# Substitutions in a nanobody against DnaK suppressor protein

The target is DnaK suppressor protein from Actinomycetes: MRPCGVEARLVVMEHHPSAPLLDERRRALLDELARVDGELRTVREAKTDGTDDDEHDPEGATMSTQWSHATGLRSAVVLQLEEVDGALARIAAGTYGTCTRCGRPISAGRLEARPSAPLCIDCARGTTG

The starting nanobody, numbered sequentially along its chain, is: QVQLVESGGGLVQPGGSLRLSCAASGFTSTYYMDIWVRQAPGKGPEWIAWIFGSGSTIRDDSTKGRFTISRDNAKNTLYLQMTSLKPEDTALYYCARPDILDPRLSYRGPGTQVTVSS

Co-folded model of the target and the binder:
Amino acid sequence: MRPCGVEARLVVMEHHPSAPLLDERRRALLDELARVDGELRTVREAKTDGTDDDEHDPEGATMSTQWSHATGLRSAVVLQLEEVDGALARIAAGTYGTCTRCGRPISAGRLEARPSAPLCIDCARGTTG
Amino acid sequence: QVQLVESGGGLVQPGGSLRLSCAASGFTSTYYMDIWVRQAPGKGPEWIAWIFGSGSTIRDDSTKGRFTISRDNAKNTLYLQMTSLKPEDTALYYCARPDILDPRLSYRGPGTQVTVSS
Repeated sequence: MRPCGVEARLVVMEHHPSAPLLDERRRALLDELARVDGELRTVREAKTDGTDDDEHDPEGATMSTQWSHATGLRSAVVLQLEEVDGALARIAAGTYGTCTRCGRPISAGRLEARPSAPLCIDCARGTTG
Repeated sequence: QVQLVESGGGLVQPGGSLRLSCAASGFTSTYYMDIWVRQAPGKGPEWIAWIFGSGSTIRDDSTKGRFTISRDNAKNTLYLQMTSLKPEDTALYYCARPDILDPRLSYRGPGTQVTVSS
């Protein structure tokens, strides 16, 4: 880090009607990420405490299941966070409401239901088949 | 302790290409977003492209198709590939990593100058 920090900001677009909802969603997702990271830490620490259960595997299978579940939750939270931060970045860039795949507008109804949506409905269907 | 250092800038003719690099070190978070930003004299900053730790990217509309952001996770290095450069691309280019808790604050490097001129 240089001796003097330089403040650069992700633009919080106070004038854009979707920014407050996206900011609220972002904070909720960050809280969820912190909770899931805490859960993963707890599972890891329980394994390293060397409980007697490691050798018989019923408890190991339970901890493996907890780990897999928490890891999956984390991945889902991160994907949602990236979608929200992507939408905020598009607001800052002046491209919010434009499909990131085809460049056509995303319908108002779709953005009302999912303010963070990156794709129009046609492109979203195309990615899932 | 955290550090971002840009390189690869220089003088290039219109129509030319450059690849900028940004070496990151000291960061520990597994969720993050990195940004290439440019700033010409007398103008405000312009966000060029974003990349997430997952590899997902977003580009600014005005540079769509000409600038590509990428990352090499093994080297902790962010890239901006610039093609079809124009005089209006002349600016100081720097990378930034917004703070997770307060994205109004970012770590940034000193920047690398790109000058597009005949």

All structures and binding outcomes here are computational predictions, and none has been measured.

## 1. F52L/L105K

How does F52L/L105K compare with the starting nanobody?

It is predicted to bind worse, so the start remains the working design. In CDR2, F52 lies against target E82 and D85, while L105 in CDR3 only grazes target A8. The variant cannot be placed reliably, but losing the broad aromatic face is a plausible cost.

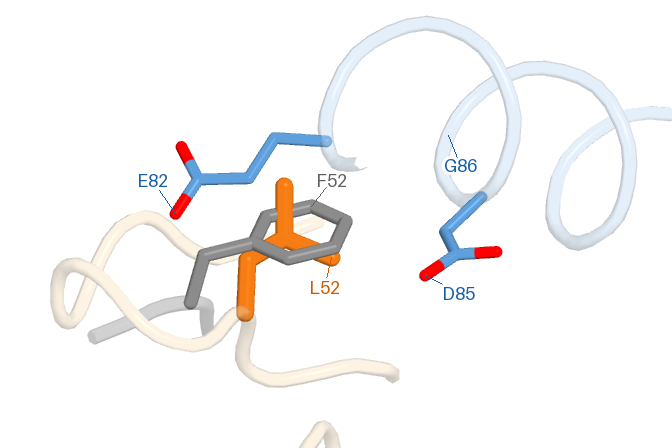
F52L beside target E82, D85 and G86, with the old side chain gray, the new one orange and target residues blue. Throughout, dashed lines are the polar contacts of just the one model drawn; a bond that most other predictions lack is treated as absent in the text.

## 2. Y31I/I100D

What does Y31I/I100D do?

This design is predicted to bind far worse and has no dependable pose. In CDR1, Y31 packs against target L33, V78 and L81 and hydrogen-bonds to D85; isoleucine lacks both its ring and its hydroxyl. Binder I100 bonds to target R26 through its backbone, so aspartate's effect is less clear.

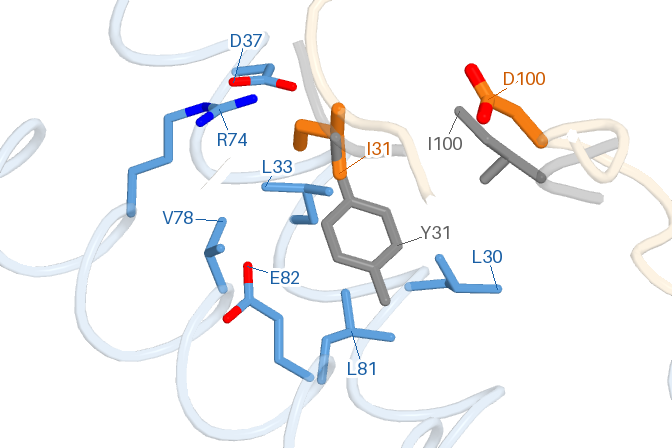
Y31I/I100D overlaid on the earlier pose, near target L30, L33, V78 and L81.

## 3. Y31D/I58F

How does Y31D/I58F fare?

Predicted binding is far worse, with no reliable placement. Aspartate would bring a negative charge to the hydrophobic patch beside target D85, probably a poor match. The substitution at binder I58, which rests on target G86, cannot be judged separately.

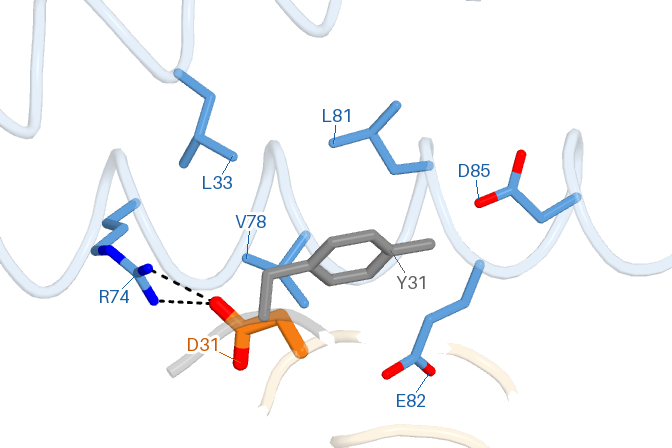
Y31D with target L33, V78, L81 and D85.

## 4. M33E/L105H

What follows from M33E/L105H?

The nanobody is predicted to bind far worse, and its position becomes uncertain. Binder M33 and L105 only brush target D85 and A8, respectively, so lost contacts explain little. Glutamate may repel target D85 or disturb CDR1.

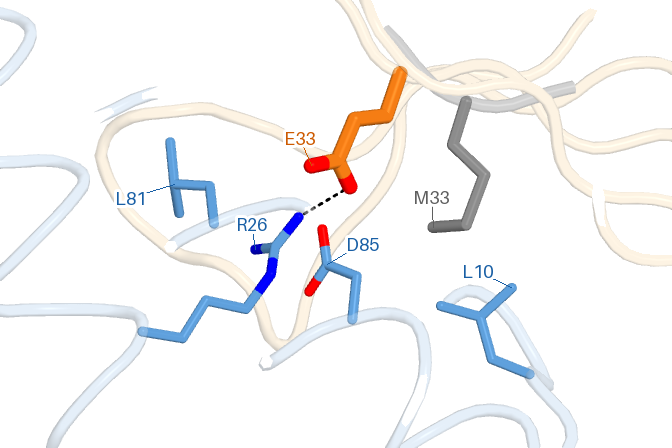
M33E with target L10, R26, L81 and D85.

## 5. Y31F/S54R

Does Y31F/S54R help or hurt?

It is predicted to bind far worse, without a trustworthy pose. Phenylalanine lacks the hydroxyl that bonds to target D85, while bulky arginine replaces the serine bonded to target E82. Either substitution could spoil the fit to this acidic helix face.

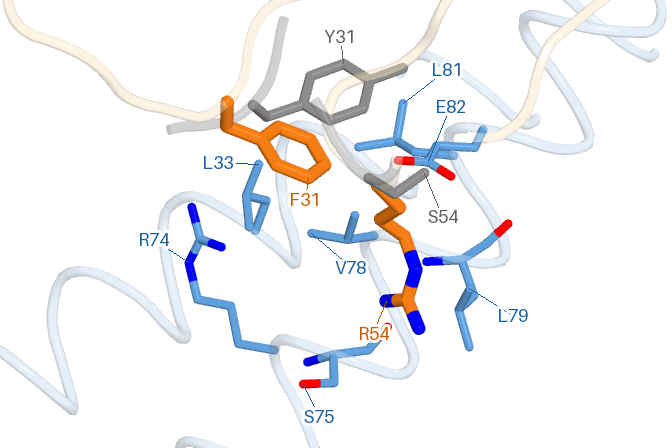
Y31F/S54R overlaid on the earlier pose, near target L33, V78, L81 and E82.

## 6. W50Y/I58Y

What happens with W50Y/I58Y in CDR2?

This pair is predicted to bind better and becomes the working design. Where W50 lay against target A89 and A93, Y50 covers G86 and A89 and hydrogen-bonds to R90. Binder position 58 leaves target G86 to reach R90 and T100, bonding to T95.

The pose shifts, and framework W47 meets target A89. Tyrosine's mix of packing and hydrogen bonding may suit this partly polar surface, though neither substitution is isolated.

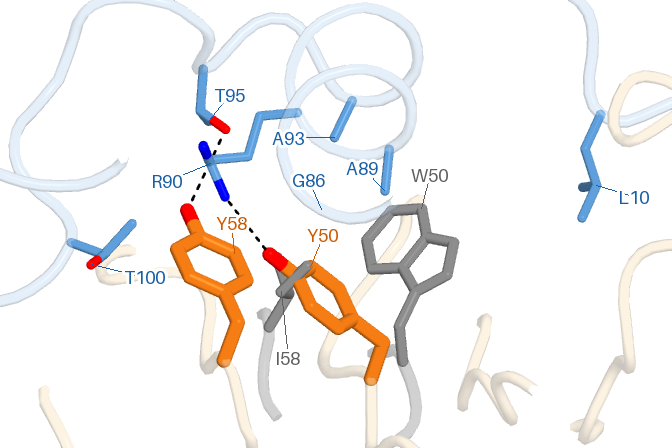
W50Y/I58Y with target G86, A89, R90, T95 and T100.

## 7. T30Y/I100E

How does the new working design respond to T30Y/I100E?

The result is predicted to bind far worse, and no convincing complex emerges. Tyrosine may be too large to preserve the hydrogen bond from binder T30 to target R74. Binder I100 now also packs against target L30, a poor partner for charged glutamate.

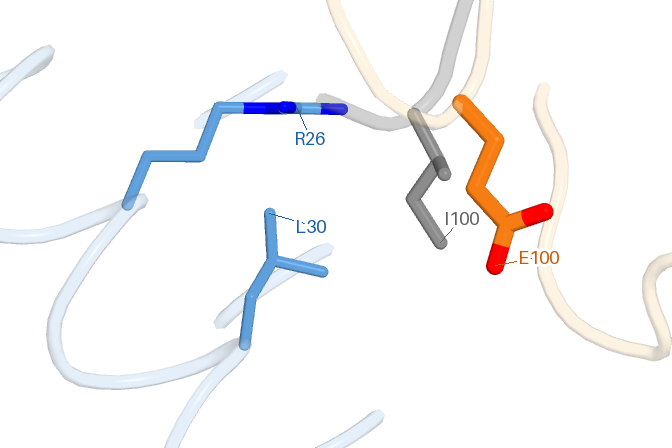
I100E with target R26 and L30.

## 8. Y50W/G53S

What comes of Y50W/G53S?

The design is predicted to bind better, and both substitutions carry forward. Restored W50 gives up tyrosine's hydrogen bond to target R90 but spans A89, R90 and A93. Binder M33 gains packing against target A89, while binder Y58 loses its bond to target T95.

Broader packing may outweigh the lost bonds. Neither glycine nor serine at binder position 53 touches the target consistently, although serine could help by shaping CDR2.

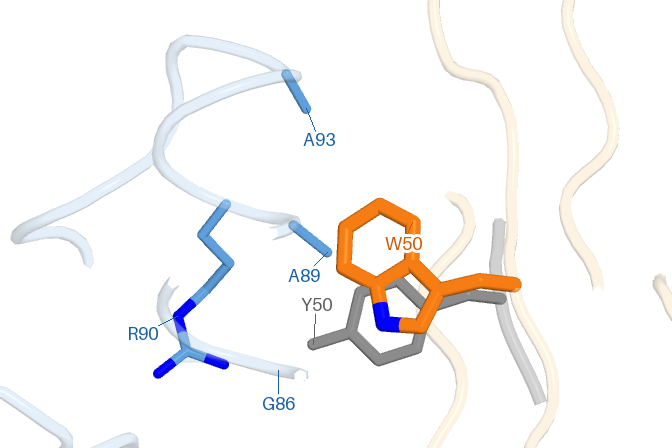
Y50W with target G86, A89, R90 and A93.

## 9. L105Y/Y107W

What do the larger CDR3 side chains of L105Y/Y107W do?

Predicted binding is about the same, so the working design stays. Binder position 105 trades packing on target R9 for glancing contact with V6 and A8, and position 107 moves from target P3 to G5.

Hydrogen bonds form from binder Y58 to target T95 and from binder S106 to the target A8 backbone. They may offset the lost salt bridge between binder R104 and target D23.

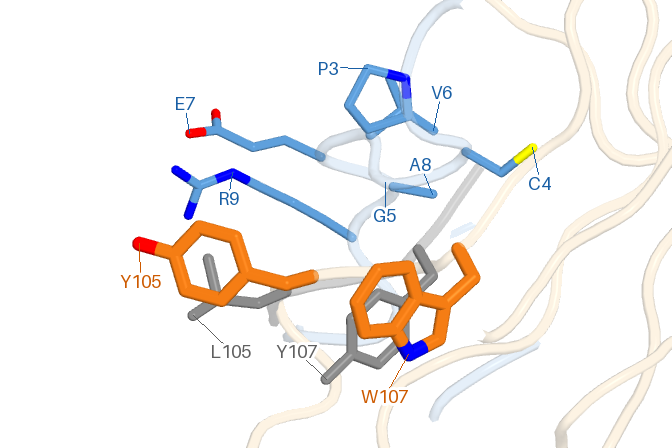
L105Y/Y107W along target residues P3 to R9.

## 10. R59N/S106G

Where does R59N/S106G stand?

It is predicted to bind better and takes over as the working design. Binder S106 only skimmed target V6, E7 and A8, whereas G106 forms a backbone-to-backbone hydrogen bond with A8. Binder A96 and P98 settle against target L10, and binder Y107 against target E7.

Closer pairing of CDR3 with this loop may explain the gain. Binder position 59 has no lasting contact before or after, but could contribute indirectly.

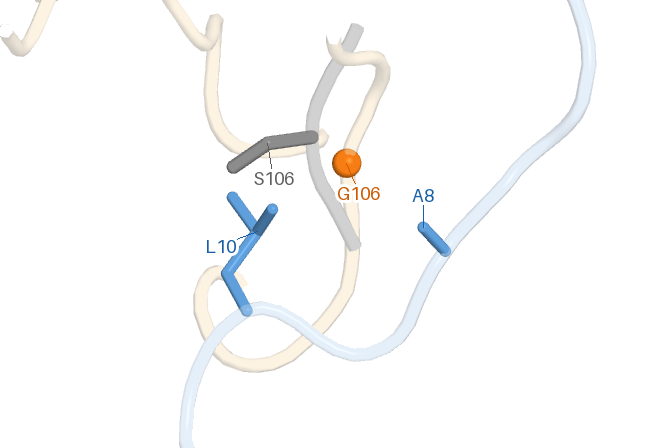
S106G with target A8 and L10.

## 11. Y31F/F52T

What is the effect of Y31F/F52T?

The variant is predicted to bind far worse, with its pose unresolved. Binder Y31 now hydrogen-bonds to both target D85 and the L81 backbone, so its hydroxyl probably matters. Threonine also removes the ring lying over target E82 and D85, leaving two possible causes.

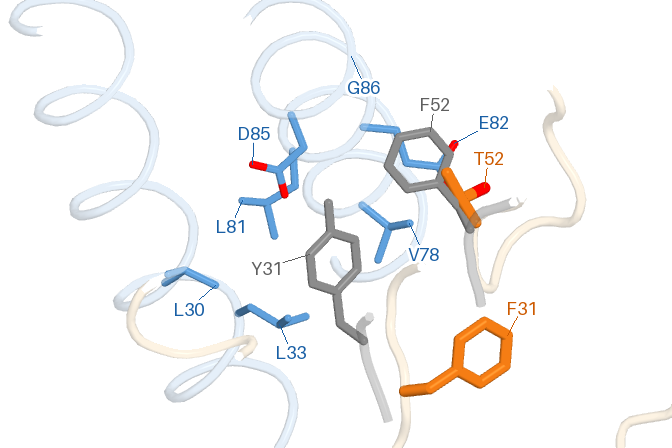
Y31F/F52T overlaid on the earlier pose, near target L33, L81, E82 and D85.

## 12. R97T/P103E

How does R97T/P103E compare?

This design is predicted to bind far worse. Binder position 97 grazes target L10 either way, but E103 finds no steady partner where P103 packed against target R26. Framework Q3 and W47 lose target C4 and V11, respectively, and binder M33 moves from target A89 to D85. Proline's rigidity may help hold CDR3 in shape.

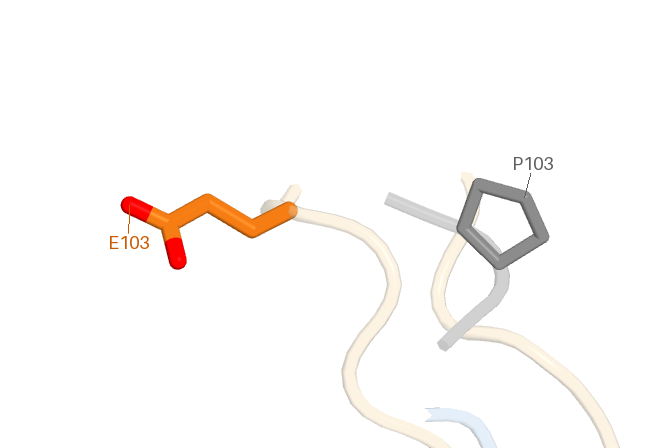
P103E with the old binder overlaid on the new pose and no target residue near enough to draw.

## 13. W50N/L105F

Does W50N/L105F raise or lower predicted binding?

It is predicted to bind far worse. F105 keeps leucine's contact with target R9, but N50 hardly reaches target A89, where tryptophan covered A89, R90 and A93. Binder Y58 picks up target R90, yet binder M33 loses target A89 and binder W47 loses target V11 and A92. Small, polar asparagine probably leaves this patch underfilled.

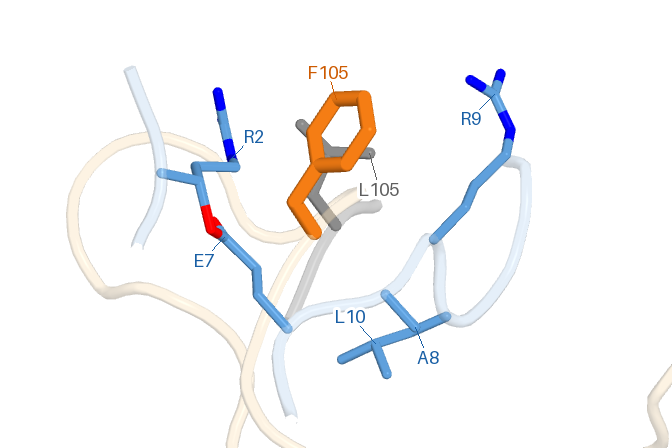
L105F with target E7, A8, R9 and L10.

## 14. T30Y/P98A

What results from T30Y/P98A?

Far worse binding is predicted, with no credible pose. Binder T30 bonds to target R74, and binder P98 rests on target L10. Both designs containing T30Y fare badly, suggesting crowding, though alanine could also loosen CDR3.

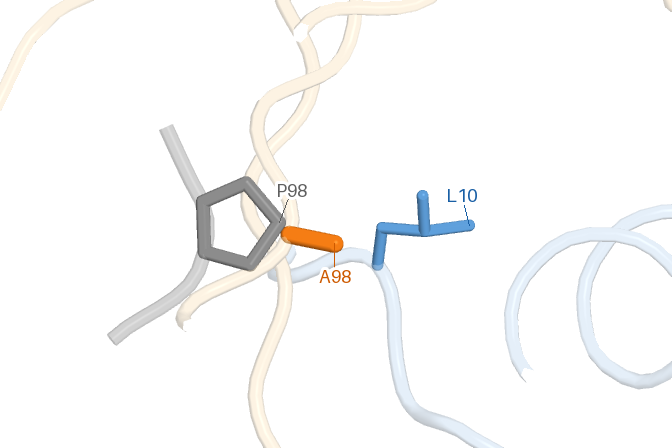
P98A with target L10.

## 15. I100V/L105K

How does the nanobody take I100V/L105K?

It is predicted to bind about as well, and the working design is unchanged. V100 preserves isoleucine's backbone bond to target R26 and its packing against L30, so a smaller hydrophobic residue seems sufficient. K105 exchanges leucine's packing on target R9 for light contact with A8, R9 and L10, apparently at little cost.

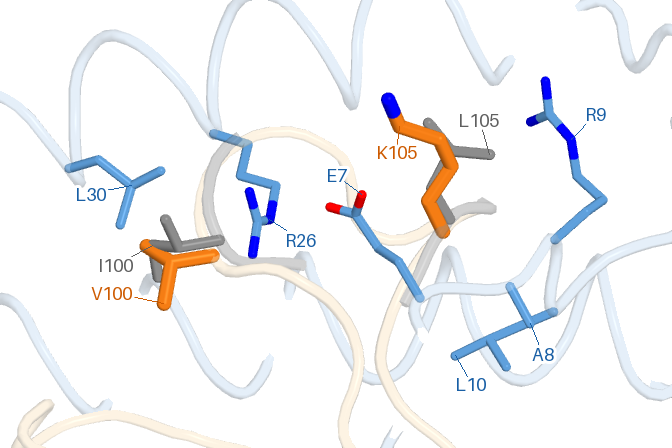
I100V/L105K with target A8, R9, L10, R26 and L30.

## 16. W50Y/F52A

What does W50Y/F52A bring?

The pair is predicted to bind far worse and cannot be positioned with confidence. Tyrosine replaces the tryptophan over target A89, R90 and A93, but it was accommodated in design 6. Suspicion therefore falls more on F52A, which removes the ring covering target E82 and D85.

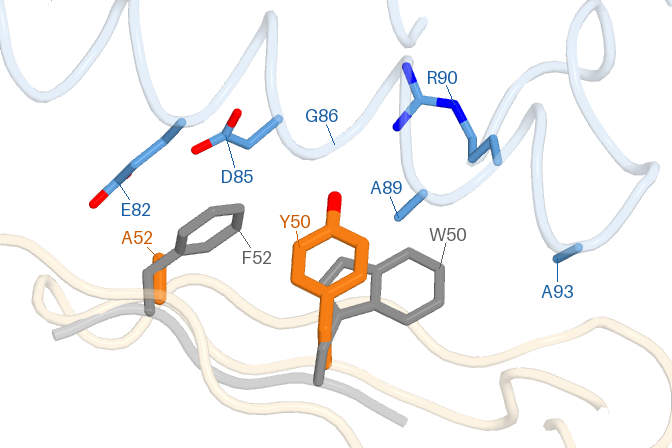
W50Y/F52A with target E82, D85, A89, R90 and A93.

## 17. F52L/R104S

How does F52L/R104S turn out?

This design is predicted to bind far worse. L52 retains phenylalanine's packing against target E82 but not D85. S104 keeps the backbone bond to target L10 and adds a hydrogen bond to R9, but loses arginine's packing against target V11 and salt bridge to D23.

The pose shifts, with binder Y31 losing target V78 and its bond to L81, and binder Q3 losing target C4. Either shortened side chain may unseat the nanobody.

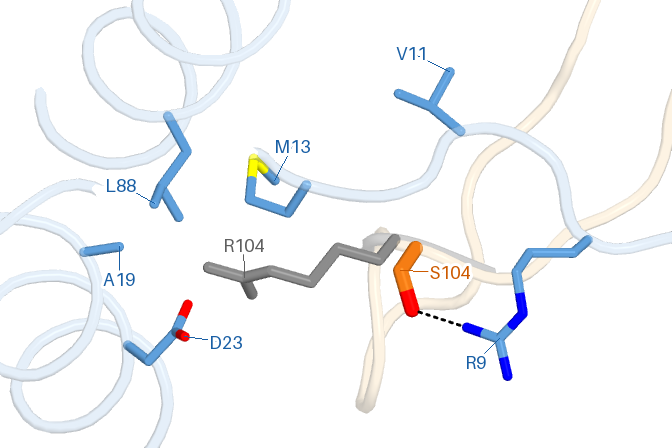
R104S with target R9, V11 and D23.

## 18. G106L/Y107R

What happens with G106L/Y107R?

Predicted binding is essentially unchanged, and the pair is not kept. L106 retains the backbone bond to target A8, which therefore does not require glycine, and packs against target L10. R107 adds a salt bridge to the packing tyrosine made with target E7.

Binder D102 gains a salt bridge to target R9, and binder R104 and R108 reach target M13 and V6, respectively. These gains may be cancelled as binder W47 loses target V11 and binder A96 and P98 lose target L10.

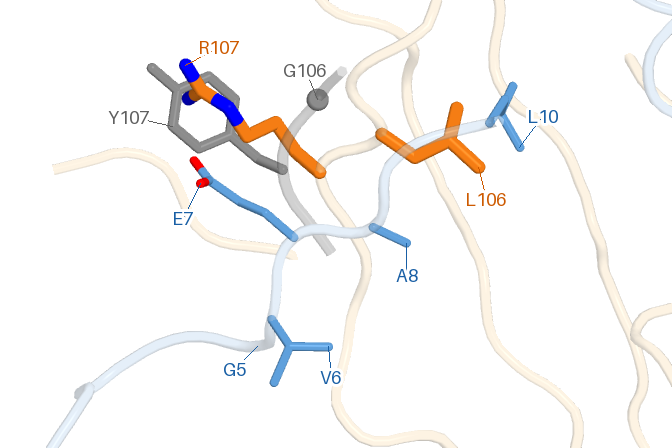
G106L/Y107R with target V6, E7, A8 and L10.

## What this target wants from a binder

The best overall is design 10, which carries G53S/I58Y/R59N/S106G and is predicted to bind far better than the start: QVQLVESGGGLVQPGGSLRLSCAASGFTSTYYMDIWVRQAPGKGPEWIAWIFSSGSTYNDDSTKGRFTISRDNAKNTLYLQMTSLKPEDTALYYCARPDILDPRLGYRGPGTQVTVSS

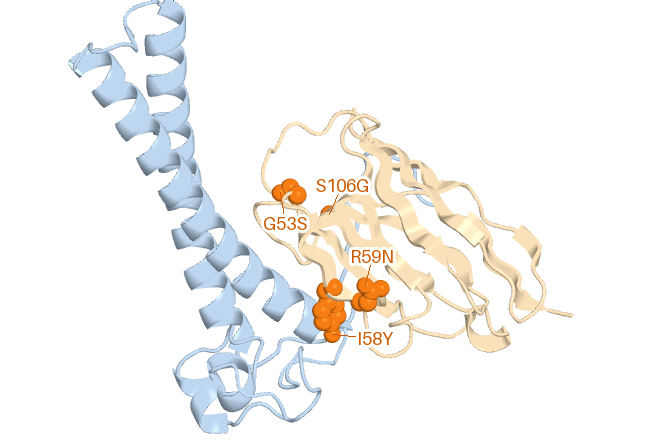
The final complex, with the target pale blue, the binder pale orange and side chains that differ from the start as orange spheres.

On the target's helices, the predictions favor aromatic binder residues: Y31 against target L33, V78, L81 and D85, F52 over target E82 and D85, and W47 and W50 around target A89 and A93. Nearby, binder Y58 reaches target T100. Small hydroxyl side chains add hydrogen bonds, from binder T30 to target R74 and from binder S54 and S56 to target E82.

In CDR3, they favor a branched hydrophobic residue at 100, prolines at 98 and 103, and arginine at 104 facing target D23. The binder backbone at 104 and 106 pairs with target L10 and A8, while side chains at 105 to 107 accept some variety.

Because substitutions come in pairs, individual roles remain inferences. The predictions nonetheless argue against shrinking the aromatics at binder positions 31 and 52, placing a small polar residue at 50, adding bulk at 30 or 54, or introducing acidic residues at 31, 33, 100 or 103.